Researcher: The target is an Actinomycetes protein with a MarR-type helix-turn-helix domain. The site is mostly helical, with adjoining loops, and the binder is a nanobody, numbered sequentially along its chain.

Target sequence: MGVCVTAKSREELADGIVLAMTDLAGALGRLNDLIAQRSGVGPTDLLCLHTLNRLGPSTAGVLSARLGRTTGAITQMIDRLQKAGFVRRRPNPEDRRSVVVEAVPEALARIAELYAGLDARSRALMAELSEEQLAAVHAFLVASHRIAVQEADAL

Starting nanobody: EVQLVESGGGVVQPGRSLRLSCAASGFTIKNYDMHWVRQAPGKGLEWIGWINQFGITDYNPSLKSLVTISRDDSTNTLYLQMNSLRAEDTAIYYCARARQGWFGTNMEYWGKGTLVTVSS

Structure prediction before any mutation:
């Protein structure tokens, strides 16, 4: 099993994977910081916009839970994003204690354009992999993300 | 040529079930994230759910108990099963080919839609 898996030792591949993930995290962090700067938002603000893109309109409570921030911090963030034209608030007629926050599609489309190169190049890269290789990478990344979340929670 | 054709819509009584189809041509649906989206009269688009390249599904939480998305790779067809239909489920139903991007989901191609009217 181990010999058939690598051209180098299992330990050399594992070390390489850890280093590659660390380098990738740094590079993506720099990219996201630059995109946030060009968009006129903070890094955490950009993460909120990612979340709204994924979930659609959300209450402040959902955003608080997803972003790991207090409700007060979320309110300040939503204030900034609304003033900058990225989101809007609507009253929730079903629960007067909550606000529904939704993204402004045109504003998010401009941010999406800044990711277009990464989108295209990432897909070209993955097109070189077999289905089996893609499944393995996906499973590893899902598990690695779960581990990172668990380790962060334990601090 | 990429093409998506929805079918199976029509008038249906409240409480009944309906299965919509989306026939895909010009690409292999299992290689893409496929979505169902609807638009009720006078309203915006509402995401129903998706099935990804690996067969994993996810749904709008408000609809999760009422809908099921599946696909048949041998016929290149996407399905939406809807149960316990209500008047508010009246809408044009679209399938869409999408790709996960680094910022949101990019819906590249849409069908023309199929109208479902829930009326007693």
């Amino acid at each position: 099993m181990g010999v058939c898996v690598t051209a180098k030792s299992r330990e050399e591949l594992a070390d390489g994977i850890v280093l590659a993930m660390t380098d990738l995290a740094g590079a993506l962090g720099r990219l996201n910081d630059l995109i946030a700067q060009r968009s006129g938002v903070g890094p955490t603000d950009l993460l909120c916009l990612h979340t709204l893109n994924r979930l659609g309109p959300s209450t402040a409570g959902v955003l608080s839970a997803r972003l790991g921030r207090t409700t007060g911090a979320i309110t300040q963030m939503i204030d900034r994003l609304q003033k900058a034209g990225f989101v809007r608030r609507r009253p929730n007629p079903e629960d007067r204690r909550s606000v529904v926050v939704e993204a402004v599609p045109e504003a998010l489309a401009r941010i999406a354009e800044l990711y277009a190169g990464l989108d295209a190049r990432s897909r070209a890269l993955m097109a070189e992999l077999s289905e089996e290789q893609l499944a393995a990478v996906h499973a590893f990344l899902v598990a690695s993300h779960r581990i990172a979340v668990q380790e962060a929670d334990a601090l | 040529e990429v093409q998506l054709v929805e079918s199976g819509g029509g008038v249906v009584q409240p409480g009944r079930s309906l299965r919509l189809s989306c026939a895909a041509s010009g690409f292999t649906i299992k290689n893409y994230d496929m979505h169902w989206v609807r638009q009720a009269p006078g309203k915006g688009l509402e995401w129903i759910g998706w099935i990804n390249q690996f067969g994993i599904t996810d749904y709008n939480p408000s609809l999760k108990s009422l809908v099921t998305i599946s696909r048949d790779d041998s016929t290149n067809t996407l399905y939406l099963q809807m149960n316990s239909l209500r008047a508010e489920d009246t809408a044009i139903y679209y399938c869409a080919r999408a790709r996960q991007g680094w910022f949101g989901t990019n819906m590249e191609y849409w069908g023309k839609g199929t109208l479902v009217t829930v009326s007693s």

Modeller: Every structure here is computed, and every effect on binding is a prediction from scoring those modelled interfaces, not a measurement. The starting nanobody has no reliable placement on the target, so its contacts are unknown.

Researcher: What does Q100T do in the binder's CDR3?

Modeller: It is predicted to be tolerated, scoring about level with the start, which remains the running best. T100 hydrogen-bonds to target R123 through its backbone, a contact that needs no particular side chain.

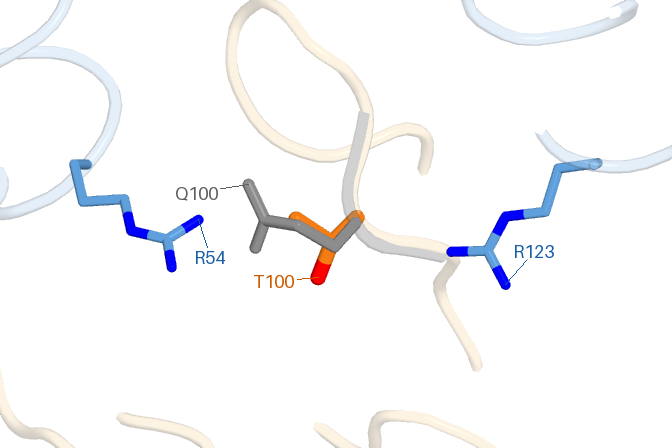
Q100T near target R54 and R123, with the old side chain gray, the new one orange and target residues blue. These views use one predicted model apiece and draw its polar contacts as dashes; the text counts only contacts that most of the models share.

Researcher: And D58N/R99Q, removing a charge each from CDR2 and CDR3?

Modeller: Predicted affinity increases, and this mutant becomes the running best. It takes a defined pose, with binder N58 grazing target L55 and Q99 resting against target R123. Losing either charge might ease the approach, but the two effects can't be separated.

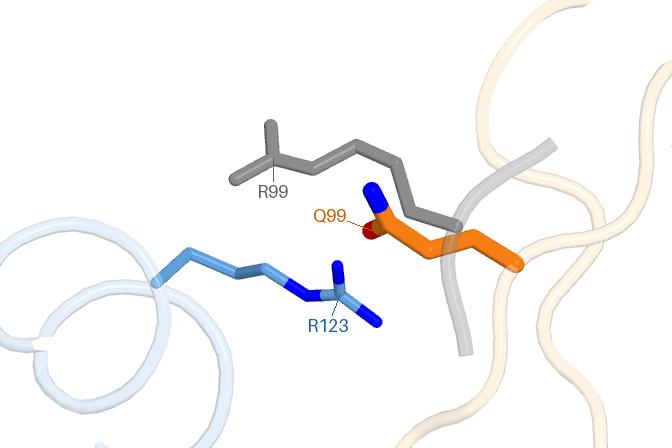
R99Q beside target R123.

Researcher: What about W102G/G104I in CDR3?

Modeller: Binder W102 lies against target L28, Y115, L118, D119 and S122, hydrogen-bonding to S122 and, through its backbone, to H50 and D119. Binder G104 brushes target H50, N53 and R54. The mutant scores far below the running best and can't be placed reliably. Glycine probably leaves a hydrophobic surface uncovered, while isoleucine may crowd the loop.

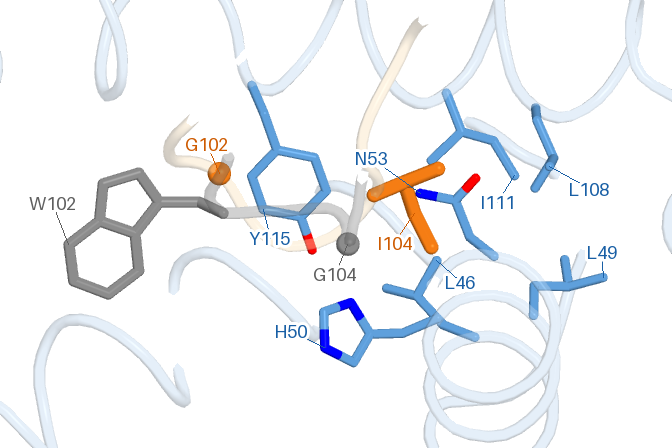
W102G/G104I with target residues including H50, N53 and Y115.

Researcher: G104E/T105E makes that loop more acidic. How does it fare?

Modeller: It replaces the same glycine and binder T105, which hydrogen-bonds with target N53. Predicted affinity decreases sharply, and no dependable pose remains. Adjacent glutamates may repel each other or be costly to strip of water so close to the target.

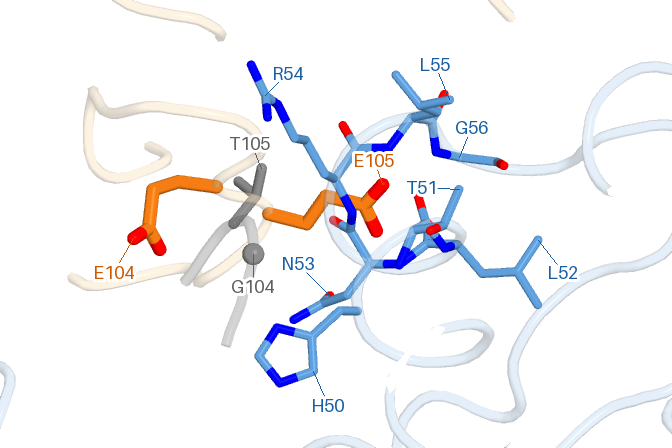
G104E/T105E laid onto the earlier design's pose, near target H50, N53 and R54.

Researcher: And W102V/F103Y?

Modeller: Along with the tryptophan, this changes binder F103, which nestles among target L49, H50, N53, L108, I111, A112 and Y115, its backbone hydrogen-bonded to N53. The pair is predicted to be severely damaging, leaving the pose uncertain. Valine covers less surface than tryptophan, and tyrosine brings a hydroxyl to a largely hydrophobic pocket; either could be responsible.

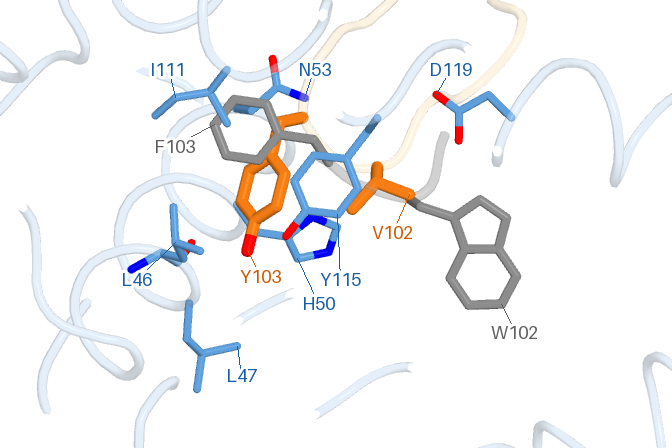
W102V/F103Y with target residues including H50, I111, Y115 and D119.

Researcher: What if those same contacts fall to W102Y/F103I?

Modeller: That is expected to be a much weaker binder, with no settled placement. Position 102 stays aromatic and 103 hydrophobic, so shape probably matters, though this mutant can't tell us at which position.

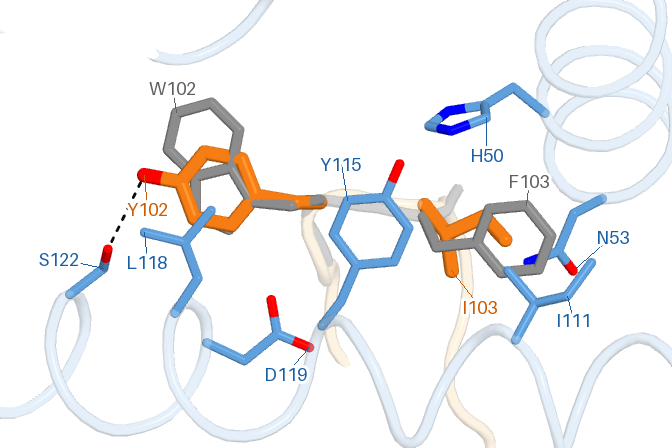
W102Y/F103I with target residues including I111, Y115, L118 and D119.

Researcher: What happens with F54E in CDR2?

Modeller: Binder F54 has no consistent contact with the target. The mutant scores above the running best and replaces it. E54 has no consistent contact either, so local contacts don't explain the gain. Elsewhere, binder S62 gains a hydrogen bond to the backbone of target P91, F103 reaches target L46, and the G104 backbone bonds to target H50, suggesting an indirect effect.

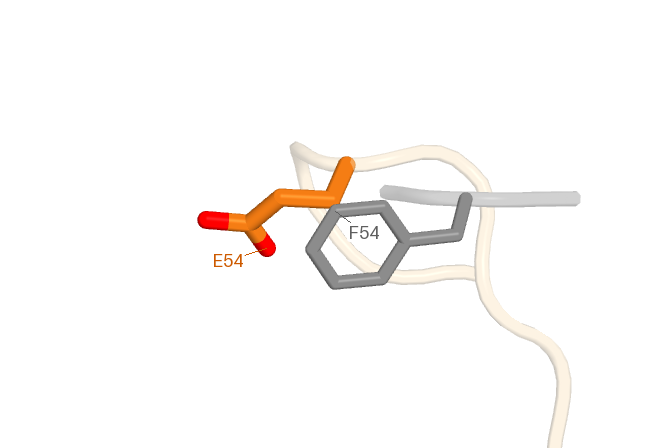
F54E, with no target residue close enough to draw.

Researcher: With F54E carried forward, what does Q99E/W102T/F103W do?

Modeller: It changes the glutamine against target R123 and both aromatics around target Y115. It is predicted to destabilize the complex greatly, and no clear pose emerges. Glutamate could in principle pair with R123, but threonine gives up a broad ring, and tryptophan may overfill the phenylalanine's pocket.

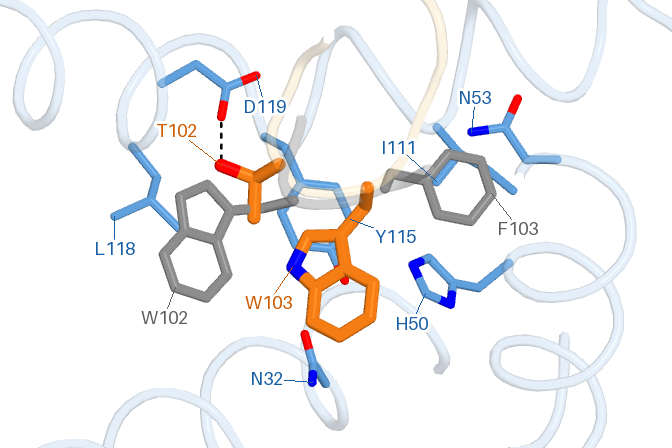
W102T and F103W with target residues including H50, I111, Y115 and L118.

Researcher: How about D33K/I56N, in CDR1 and CDR2?

Modeller: Neither original residue touches the target steadily. Predicted affinity decreases, so both edits are dropped. Binder K33 only skims target N53, and N56 finds no lasting partner. The pose shifts, and binder framework L45 loses its contacts with target R88 and P105. That may contribute, although binder E46 also escapes the like charge of target E102.

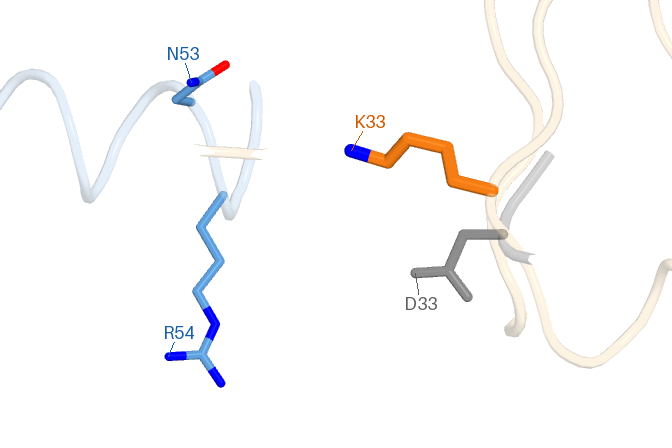
D33K near target N53 and R54.

Researcher: And F103I alone, at the ring surrounded by target L46, L49, I111 and Y115?

Modeller: It scores far below the running best and loses its defined pose. This isolates position 103, where hydrophobicity alone appears insufficient. A shorter, branched side chain probably can't fill the space as the flat ring does. That could also account for W102Y/F103I.

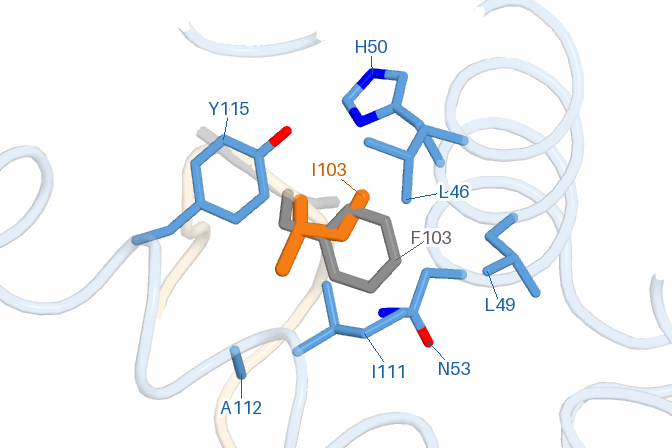
F103I among target residues including L46, L49, I111 and Y115.

Researcher: What about W102L/F103D, replacing both rings beside target Y115?

Modeller: Predicted affinity decreases steeply, with no trustworthy pose to inspect. Burying aspartate's charge among hydrophobic side chains is likely costly, and leucine's own effect can't be separated out.

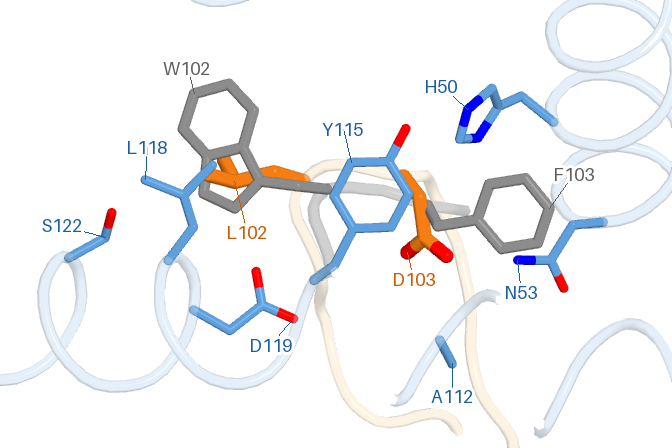
W102L/F103D with target residues including A112, Y115, L118 and D119.

Researcher: And F103Y/T105L?

Modeller: Binder F103 occupies its pocket, while T105 hydrogen-bonds with target N53 through both backbone and side chain. The edits are predicted to be highly damaging, and the placement becomes unreliable. Leucine lacks threonine's hydroxyl, while tyrosine's may not fit the pocket. Both mutants containing F103Y fare badly, but each carries another edit.

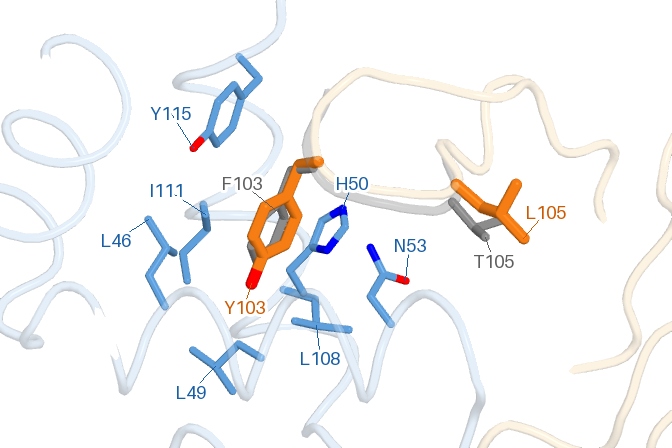
F103Y/T105L with target residues including L49, N53, L108 and I111.

Researcher: Q99R/W102Y restores the starting arginine and changes the ring. What follows?

Modeller: Binder Q99 leans on target R123, and W102 spans target L28, Y115, L118, D119 and S122. The pair is predicted to be advantageous and gives the new running best. Binder R99 still lies against R123 despite their like charges. Y102 keeps L28, Y115, L118 and the backbone bond to D119, but loses S122. These contacts don't explain the gain, though they suggest a smaller aromatic can serve at 102. Position 99 apparently needn't be neutral.

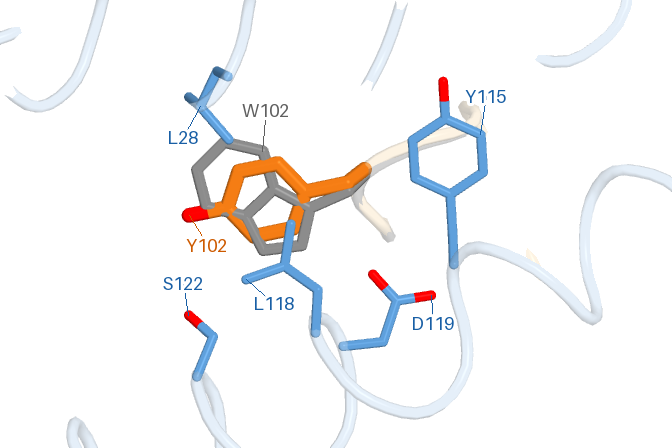
W102Y with target L28, Y115, L118, D119 and S122.

Researcher: On that background, what does Q53D/I56N/G101L do?

Modeller: Binder Q53 and I56 in CDR2 have no regular partners, and G101 in CDR3 lightly touches target D119. This mutant is expected to be a weaker binder, so the running best stands. L101 now rests against D119, but binder D53 and N56 engage nothing steadily. Binder W47, S62 and Y102 gain packing with target L55, P93 and D119 respectively. However, Y102 loses target L28 and binder L45 loses its backbone bond to target R88, so the contacts give no clear cause.

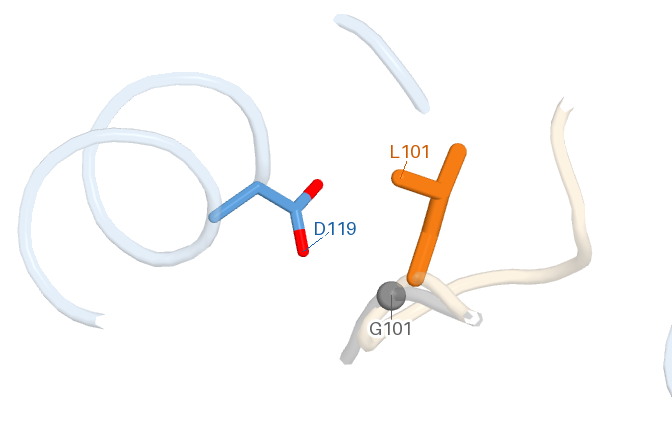
G101L beside target D119.

Researcher: And D33K/Q53D/G101L, where only the glycine has even a light contact beforehand, with target D119?

Modeller: That combination is predicted to stabilize the complex and becomes the running best. The pose shifts: binder K33 hydrogen-bonds to the backbone of target N53, binder D53 forms a salt bridge with target R54, and L101 lies against target D119. Binder N52 and E54 also engage R54, binder W50 takes over from W47 against target G56, and binder L45 loses its bond to target R88.

The gain plausibly comes from CDR1 and CDR2 closing around target N53 and R54. Each of these edits also appears in a lower-scoring mutant containing I56N, so either I56N is harmful or these edits work best together.

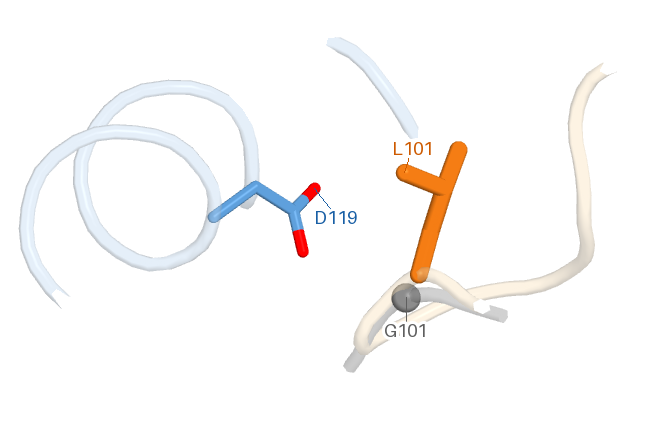
G101L in this combination, with target D119.

Researcher: Which design is best overall?

Modeller: That one, which scores far above the start and has a confidently predicted interface. It carries D33K/Q53D/F54E/D58N/G101L/W102Y, with position 99 back at arginine.

Final sequence: EVQLVESGGGVVQPGRSLRLSCAASGFTIKNYKMHWVRQAPGKGLEWIGWINDEGITNYNPSLKSLVTISRDDSTNTLYLQMNSLRAEDTAIYYCARARQLYFGTNMEYWGKGTLVTVSS

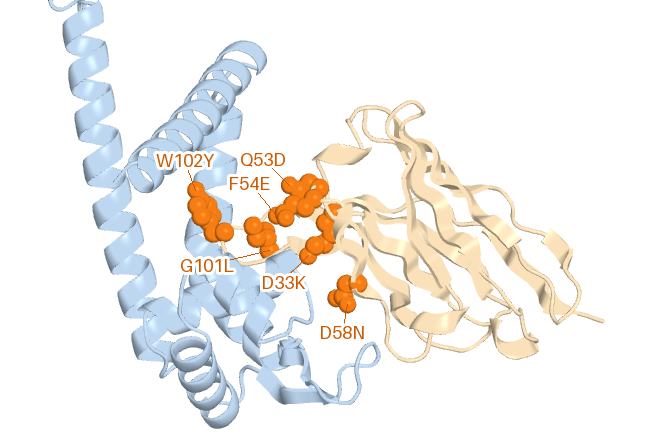
The whole final complex, with the target pale blue, the binder pale orange and side chains that differ from the start as orange spheres.

Researcher: What does this target want from a binder?

Modeller: The predictions favor neighboring aromatics in CDR3. Phenylalanine at 103 fills the pocket lined by target L49, L108, I111, A112 and Y115. Tyrosine or tryptophan at 102 covers target Y115 and L118, and in the final model Y102 hydrogen-bonds to target D119 and S122. Alongside, binder L101 meets target D119, while R99 and the Q100 backbone contact target R123.

They also favor a complementary polar patch. Acidic binder D53 and E54 pair with target R54, and E54 also with target R66. Binder K33 bonds to the backbone of target N53, and framework K64 pairs with target E94. Hydrophobic binder W50 and I56 cover target L55, and binder N58 sits against target P57.

The clearest thing to avoid is replacing binder F103, where even isoleucine is predicted to be very damaging. Less certainly, because those edits come in combinations, the predictions argue against a nonaromatic residue at 102, larger side chains at 104, losing threonine at 105, and asparagine at 56.